# Mutating an antibody against a SnoaL-like domain protein

The target is a SnoaL-like domain protein from Bacteroidota: MNTTMTSKDAVAGFFSAFGSGDFEGVLNAFDDNVKIVAVREGALQEGSLYGTYEGREGLQAFLSGMGSEFNTQAFDVANVMGEGNVAFANGSFTHEIKKTGKLFSSDWALMCVVENGKIKEYHFFEDSQSYTEANQ

The starting antibody Fv, numbered sequentially along each chain: VH: EVQLLESGGGLVQPGGSLRLSCAASGFGVGLNPMGWVRQAPGKGLEWVSSIIGLEGNTYYADSVKGRFTISRDNSKNTLYLQMNSLRAEDTAVYYCAKQAIRRDTFFIDYWGQGTLVTVSS VL: DIQMTQSPSSLSASVGDRVTITCRASQYIDSSLNWYQQKPGKAPKLLIYSASYLQSGVPSRFSGSGSGTDFTLTISSLQPEDFATYYCQQGYEKTLTFGQGTKVEIK

A model of the two together, with the target as the first chain:
């Protein structure tokens, strides 16, 4: 029983694994039945990372899609906050879009629901207009 | 709070080697562009090297290519500069630099206090 | 390499004066030019990024303008603490370059 781990600690741990290149730590931060929303809920469409990803298969598709489309140049985590099982984070990033060579920069926000020390829900928000423009 | 603390400078003979370190806090070195900028005594600023992106791509000034190697240890949140085949003209204060990108522009938003490297017989 | 040329190399001015420093890139760099201030014995400090954007905590008397190849840093009313050397730097490419610096002395 993990009575001292907070929702903030779970999300901070995810970013720590992400920042150190600890791929196993990134995978282990998520519940087996995670729901991931990349910006917009809905079915995934070709040419876009936006949509809903579910379970371990969805998590792996989400991470693979990001790696195949982005060469991340900077990812800044400004704040991580939590209350109860809900955590929020915000920051900014710059990705190079591999297919266009253009830079995609955005402020971002993240909402997570944490259960049993694992991220069960993950909703990432960013500037979708800039995403579209960088991919053209 | 962003902090950058350089170490490893000192006196070295021409042809020698030296490794600089930069301990960072307040941000992830693996998540942000990092670099080194040097300043010879009484002279201007000269960019030396950068390491950029999750992939860790490296870039060097022509004056140091083949002799200097930038690297990082993300688990220790530390940046390094391995300097080999040192020459008198490498004498400078070496600054650790945290970079940022906004509006497609690379810039340095935080600097360390510098560490002095002296290359002299 | 993109070369950056600053003018003048040095200047002297009185408190309250308007000071202008120019920077020219050897090729087109859009608005990807940054300005730094360095006081003797200290590390440089960012003033302006991307030609005209003021870094947080920098006094509003500092401003930047320009695009393409020609850029200007302006101090609208020089203060005693503005005695320093100013550098421009292109951030258009991942291989950065600095101008040679402009020393501003207060009389």
């Amino acid at each position: 029983m993990n009575t001292t781990m907070t929702s903030k600690d779970a999300v901070a741990g995810f970013f720590s694994a992400f920042g150190s290149g600890d791929f196993e730590g990134v995978l282990n931060a998520f519940d087996d039945n995670v729901k991931i929303v990349a910006v917009r809920e809905g079915a995934l469409q070709e040419g876009s990372l936006y949509g809903t990803y579910e379970g371990r298969e969805g998590l792996q598709a989400f991470l693979s899609g990001m790696g195949s489309e982005f060469n991340t140049q900077a990812f800044d985590v400004a704040n991580v906050m939590g209350e109860g099982n809900v955590a929020f984070a915000n920051g900014s990033f710059t990705h190079e879009i591999k297919k266009t060579g253009k830079l995609f920069s955005s402020d971002w926000a993240l909402m997570c629901v944490v259960e049993n020390g694992k991220i069960k829900e993950y909703h990432f928000f960013e500037d979708s207009q800039s995403y579209t423009e960088a991919n053209q | 709070e962003v902090q950058l603390l350089e170490s490893g400078g000192g006196l070295v003979q021409p042809g020698g080697s030296l490794r600089l370190s930069c301990a960072a806090s307040g941000f992830g070195v693996g998540l942000n562009p990092m670099g080194w900028v040097r300043q010879a005594p009484g002279k201007g600023l000269e960019w030396v090297s950068s390491i950029i992106g999750l992939e860790g791509n490296t870039y060097y000034a022509d004056s140091v290519k083949g002799r200097f190697t930038i690297s990082r240890d993300n688990s220790k949140n530390t940046l390094y500069l391995q300097m080999n085949s040192l020459r008198a003209e490498d004498t400078a204060v070496y600054y650790c630099a945290k970079q940022a990108i906004r509006r497609d522009t690379f810039f340095i938003d935080y600097w360390g206090q510098g560490t002095l490297v002296t290359v002299s017989s | 390499d993109i070369q950056m040329t600053q003018s003048p190399s040095s200047l002297s001015a009185s408190v309250g004066d308007r000071v202008t420093i120019t920077c020219r890139a050897s090729q087109y760099i859009d608005s990807s030019l940054n300005w730094y201030q360095q006081k003797p014995g200290k590390a440089p400090k960012l003033l302006i990024y991307s030609a005209s954007y003021l870094q947080s905590g920098v006094p509003s008397r500092f401003s930047g303008s320009g695009s393409g190849t020609d850029f200007t840093l302006t101090i609208s009313s020089l203060q005693p603490e503005d005695f320093a050397t100013y550098y421009c730097q292109q951030g258009y490419e991942k291989t950065l370059t600095f101008g040679q610096g402009t020393k501003v002395e207060i009389k």

All structures and binding outcomes here are computer predictions, not measurements.

## 1. VH Leu31, Leu54 and Glu55

What happens when VH Leu31 goes to Glu, Leu54 to Val and Glu55 to Thr? The first leucine rests against target Phe18, Gly19 and Phe75, the second against target Phe18 and Thr72, and the glutamate forms a salt bridge with target Lys98.

This variant falls far behind the starting design in the prediction and has no reliable docked structure. Putting a charge beside aromatic rings and removing a salt-bridge partner could both be costly, but their effects cannot be separated.

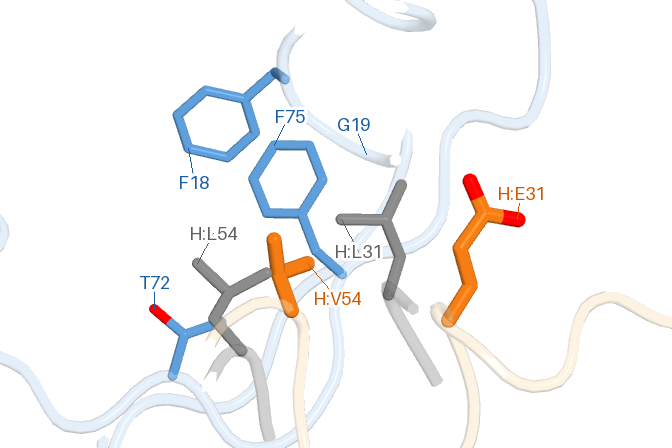
VH Leu31 to Glu and Leu54 to Val near target Phe18, Gly19, Thr72 and Phe75, with old side chains gray, new ones orange and target residues blue. These views use one predicted model apiece and draw its polar contacts as dashes; a bond that most other predictions lack is treated as absent in the text.

## 2. VH Leu31 to Gly

Besides its nonpolar contacts, VH Leu31 makes a backbone hydrogen bond with target Phe75. Is that bond enough if Leu31 goes to Gly?

The mutation is expected to hurt. The bond survives, and VH Gly53 gains another with the backbone of target Gln73, but the side-chain packing disappears. Covering the target's phenylalanines probably matters in its own right.

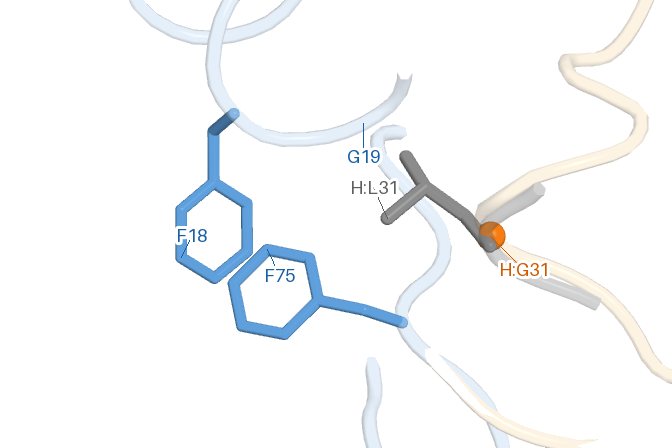
VH Leu31 to Gly, with target Phe18, Gly19 and Phe75.

## 3. VH Leu31 to Trp

How does the same patch of target Phe18, Gly19 and Phe75 respond to VH Leu31 to Trp?

Tryptophan comes out behind in the prediction. It keeps leucine's contacts and adds target Thr72, while VH Glu55 meets target Asn71. However, VH Leu54 loses target Phe18, suggesting that the large ring crowds its neighbor.

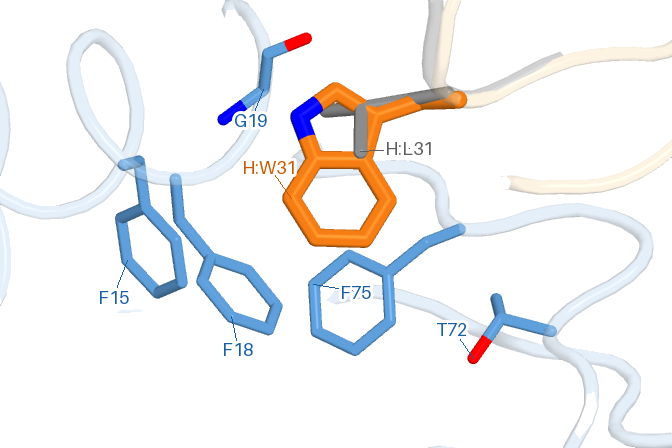
VH Leu31 to Trp, with target Phe15, Phe18, Gly19, Thr72 and Phe75.

## 4. VH Asp104 to Phe

In CDR-H3, VH Asp104 lies against target Leu103. What does Asp104 to Phe do beside this nonpolar partner?

It is expected to hurt badly. Phenylalanine still touches target Leu103, and VH Glu55 gains contact with target Asn71, so the contacts do not explain the drop. A nonpolar neighbor alone is a poor guide to what a position accepts.

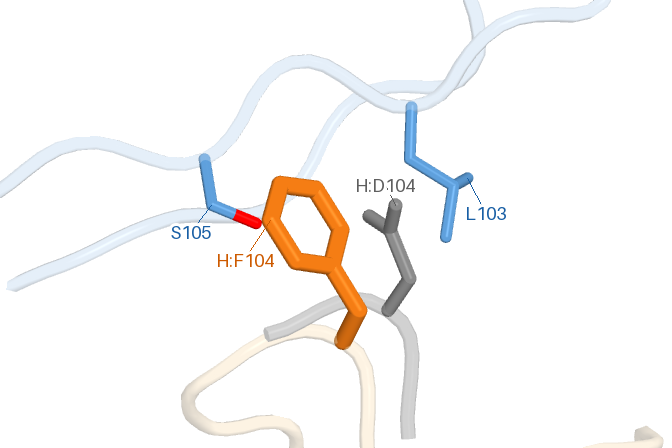
VH Asp104 to Phe, with target Leu103 and Ser105.

## 5. VH Leu54, Ile101 and Asp104

Can the interface take VH Leu54 to Phe, Ile101 to Pro and Asp104 to Tyr together? On the target, Leu54 touches Phe18 and Thr72, Ile101 touches Gln73, Ala74 and Thr94, and Asp104 touches Leu103.

The prediction puts this variant far behind, with no dependable binding arrangement. Proline may distort CDR-H3, and tyrosine repeats the aromatic substitution at VH 104, but neither can be singled out.

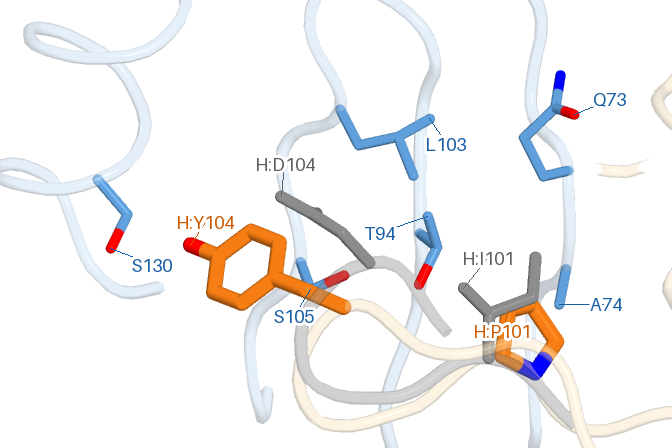
VH Ile101 to Pro and Asp104 to Tyr, with target Gln73, Ala74, Thr94, Leu103, Ser105 and Ser130.

## 6. VH Leu54, Glu55 and Phe107

What follows from VH Leu54 to Lys, Glu55 to Gln and Phe107 to Glu? Leu54 covers target Phe18 and Thr72, Glu55 pairs with target Lys98, and Phe107 has no lasting target contact.

Together they are expected to hurt greatly. VH Lys54 keeps the backbone bond to target Thr72 and adds a hydrogen bond with target Asn71, but loses leucine's packing. VH Gln55 only grazes that asparagine, and the salt bridge is gone. VH Glu107 stays off the target, while VL Lys94 loses its bond to target Gln73. Several losses probably add up.

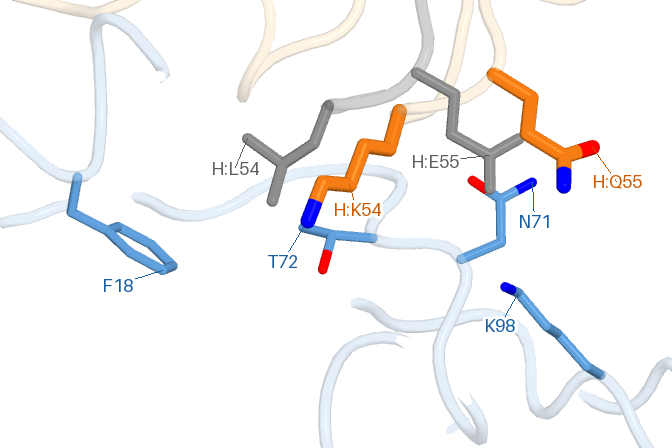
VH Leu54 to Lys and Glu55 to Gln, with target Phe18, Asn71, Thr72 and Lys98.

## 7. VH Asn32 to Gln

VH Asn32 only brushes target Gln73, Phe75 and Asp76. What difference does one more methylene make, with Asn32 to Gln?

Glutamine comes out ahead in the prediction and joins the parent sequence, the running best on which variants are built. It hydrogen-bonds to the backbone of target Phe75, although VH Pro33 loses contact with target Ala74. The longer side chain likely brings the amide within reach of the target strand.

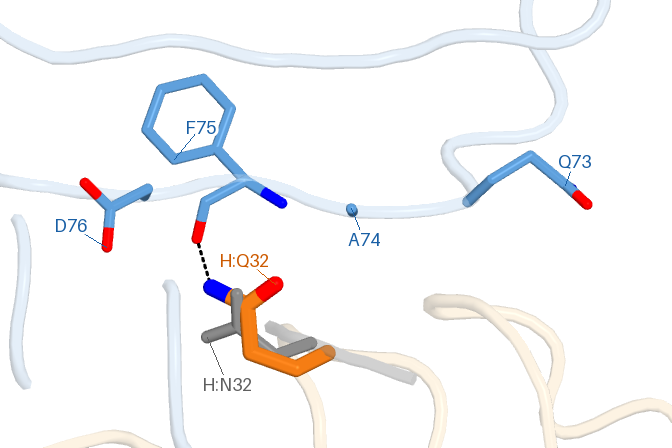
VH Asn32 to Gln, with target Gln73, Ala74, Phe75 and Asp76.

## 8. VH Gly28, Asn57 and Asp104

How do VH Gly28 to Tyr, Asn57 to Thr and Asp104 to Lys fare together? Gly28 makes no consistent target contact, Asn57 skims target Asn71, and Asp104 rests against target Leu103.

The combination is expected to help, and all three mutations enter the parent sequence. VH Tyr28 lies against Phe15, Ser16 and Gly19 of a target helix. VH Thr57 has no stable contact, VH Lys104 still meets target Leu103, and VH Pro33 regains target Ala74. The added helix contact is a plausible contributor, though this variant cannot apportion credit.

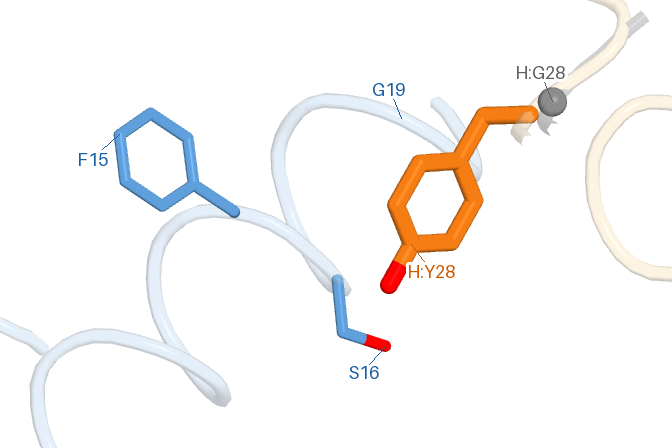
VH Gly28 to Tyr, with target Phe15, Ser16 and Gly19.

## 9. VH Pro33 to Gly

VH Pro33 sits against target Ala74. What comes of Pro33 to Gly?

The variant lands far behind the parent sequence in the prediction, with glycine merely grazing target Gln73. The Ala74 contact was also lost when VH Gln32 came out ahead, so the likelier cost is losing proline's restraint on CDR-H1.

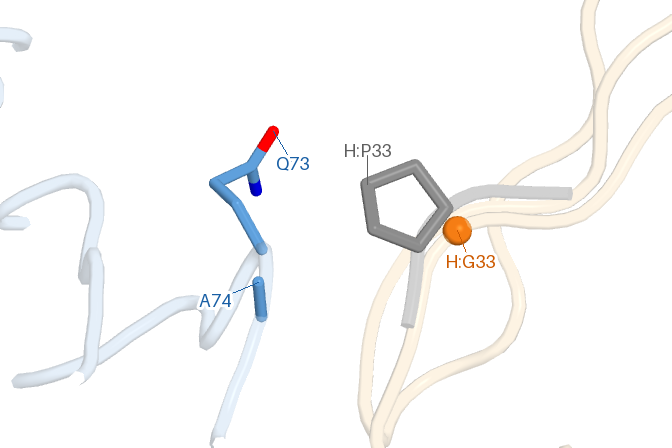
VH Pro33 to Gly, with target Gln73 and Ala74.

## 10. VH Leu54 to Ile

VH Leu54 touches target Phe18 and Thr72 and shares a backbone hydrogen bond with the latter. Does branching matter when Leu54 goes to Ile?

The two come out about level in the prediction, and leucine stays. Isoleucine preserves all these contacts, suggesting some freedom in side-chain shape.

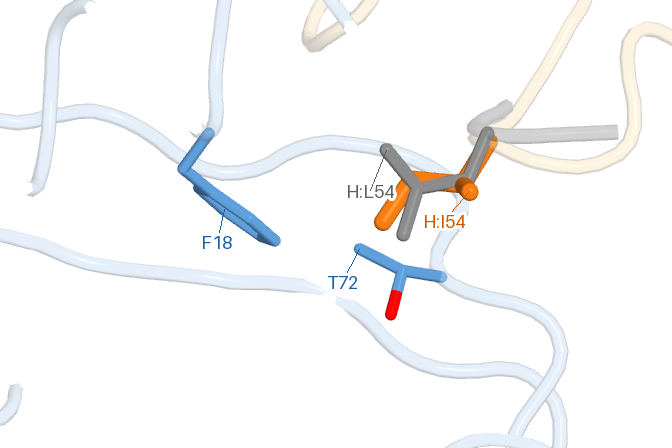
VH Leu54 to Ile, with target Phe18 and Thr72.

## 11. VL Lys94 to Pro

In CDR-L3, VL Lys94 hydrogen-bonds to target Gln73 and forms a salt bridge with target Glu96. What is the effect of Lys94 to Pro?

This mutation is expected to hurt. Proline makes no sustained target contact. Lacking lysine's reach and charge probably explains the loss, though the loop's shape may also change.

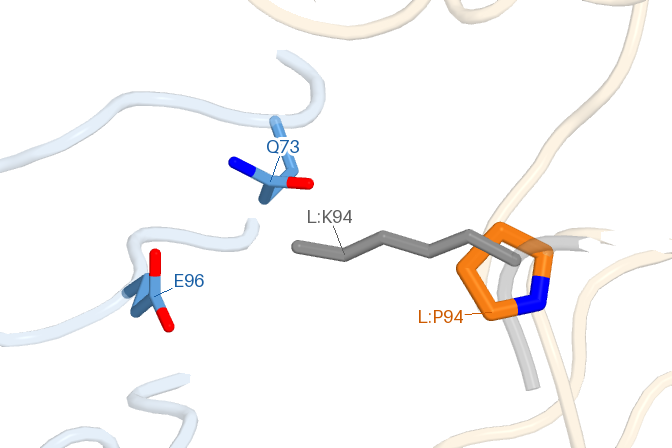
VL Lys94 to Pro, with target Gln73 and Glu96.

## 12. VH Tyr28 to Glu

VH Tyr28 covers target Phe15, Ser16 and Gly19. How does this helix receive Tyr28 to Glu?

The prediction places glutamate behind the parent sequence. It makes only glancing contact with target Ser16 and Gly19. A flexible, charged side chain seems a poor substitute for a flat ring on this uncharged patch.

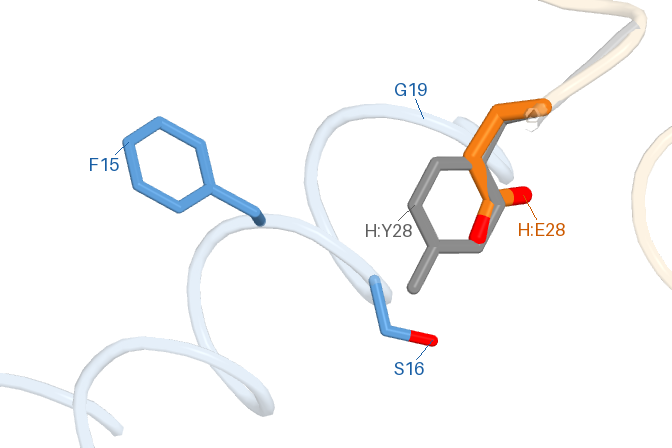
VH Tyr28 to Glu, with target Phe15, Ser16 and Gly19.

## 13. VH Leu54 to Phe

What does VH Leu54 to Phe do on its own, where leucine meets target Phe18 and Thr72?

It finishes roughly even in the prediction, so the parent sequence is unchanged. The ring keeps leucine's contacts and also reaches target Phe75, showing that extra contact need not bring a gain. This tolerance hints that the CDR-H3 mutations drove the drop in variant 5, although the parent sequence differed then.

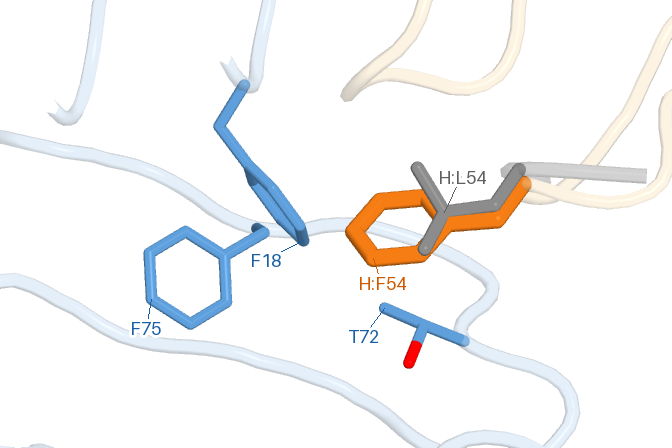
VH Leu54 to Phe, with target Phe18, Thr72 and Phe75.

## 14. VH Leu31, VH Gly53 and VL Lys94

What about VH Leu31 to Ile, VH Gly53 to Ala and VL Lys94 to Leu? On the target, Leu31 covers Phe18, Gly19 and Phe75, Gly53 lightly contacts Thr72 and Gln73, and Lys94 engages Gln73 and Glu96.

This set is expected to hurt severely, and no trustworthy complex emerges. Leucine cannot make lysine's salt bridge, and the VH mutations might crowd the target strand, but the individual effects are unknown.

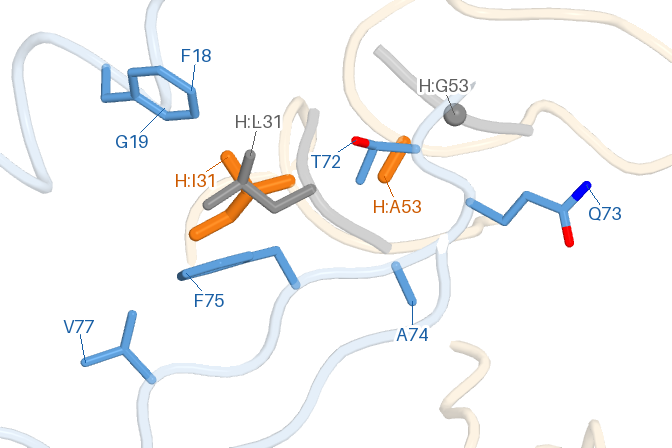
VH Leu31 to Ile and Gly53 to Ala, with target Phe18, Gly19, Thr72, Gln73, Ala74, Phe75 and Val77.

## 15. VH Gly30 to Leu

VH Gly30 makes only faint contact with target Gly19. What does Gly30 to Leu change?

Leucine comes out ahead in the prediction and is carried forward. It settles against target Gly19, whose lack of a side chain leaves the helix backbone accessible. Covering that surface apparently outweighs two lost contacts, VH Pro33 with target Ala74 and VH Asn74 with target Ser20.

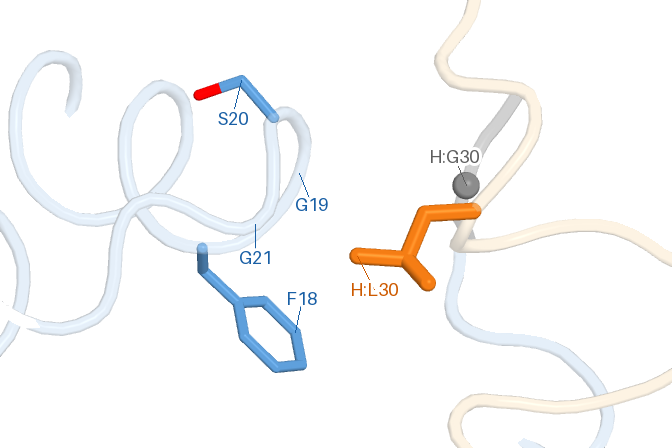
VH Gly30 to Leu, with target Phe18, Gly19, Ser20 and Gly21.

## 16. VH Tyr28 to Leu

In the current parent sequence, VH Tyr28 lies against target Ser16 and Gly19 and hydrogen-bonds to the serine. How does Tyr28 to Leu compare?

Leucine trails far behind in the prediction, retaining only target Gly19. Together with the glutamate result, this suggests that the site favors tyrosine's broad ring and hydrogen-bonding ability over polarity or hydrophobicity alone.

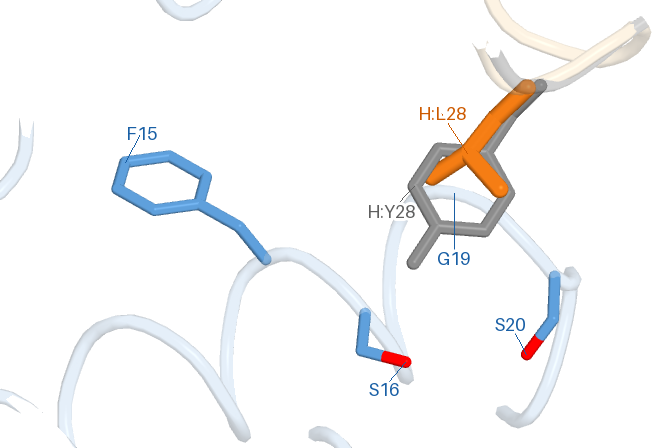
VH Tyr28 to Leu, with target Phe15, Ser16, Gly19 and Ser20.

## What the target favors

The best design is variant 15, far ahead of the start in the prediction and with a confidently modelled interface. It carries VH Gly28 to Tyr, Gly30 to Leu, Asn32 to Gln, Asn57 to Thr and Asp104 to Lys.

Its sequence is: VH: EVQLLESGGGLVQPGGSLRLSCAASGFYVLLQPMGWVRQAPGKGLEWVSSIIGLEGTTYYADSVKGRFTISRDNSKNTLYLQMNSLRAEDTAVYYCAKQAIRRKTFFIDYWGQGTLVTVSS VL: DIQMTQSPSSLSASVGDRVTITCRASQYIDSSLNWYQQKPGKAPKLLIYSASYLQSGVPSRFSGSGSGTDFTLTISSLQPEDFATYYCQQGYEKTLTFGQGTKVEIK

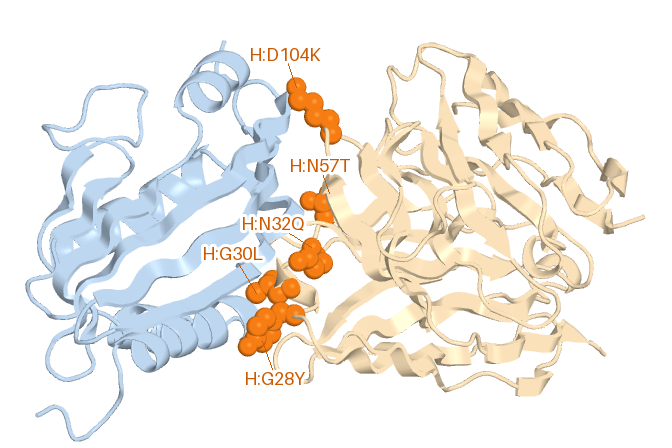
The final complex, with the target pale blue, the binder pale orange and side chains that differ from the start as orange spheres.

The predictions favor a CDR-H1 that covers the target helix and bonds to the nearby strand. That means tyrosine at VH 28 over target Ser16 and Gly19, leucine at VH 30 against target Gly19, and leucine at VH 31 between target Phe18 and Phe75. Glutamine at VH 32 hydrogen-bonds to target Asp76 and the Phe75 backbone, and proline at VH 33 probably steadies the loop.

VH 54 accepts leucine, isoleucine or phenylalanine beside target Phe18, each keeping the backbone bond to target Thr72. VH Ile52 and Ile101 flank target Gln73, and VL Lys94 supplies a long, positive partner for target Glu96. VH Glu55 pairs with target Lys98, though neither it nor the isoleucines were mutated alone.

The predictions argue against glutamate or leucine at VH 28, glycine or tryptophan at VH 31, glycine at VH 33, an aromatic ring at VH 104 and proline at VL 94.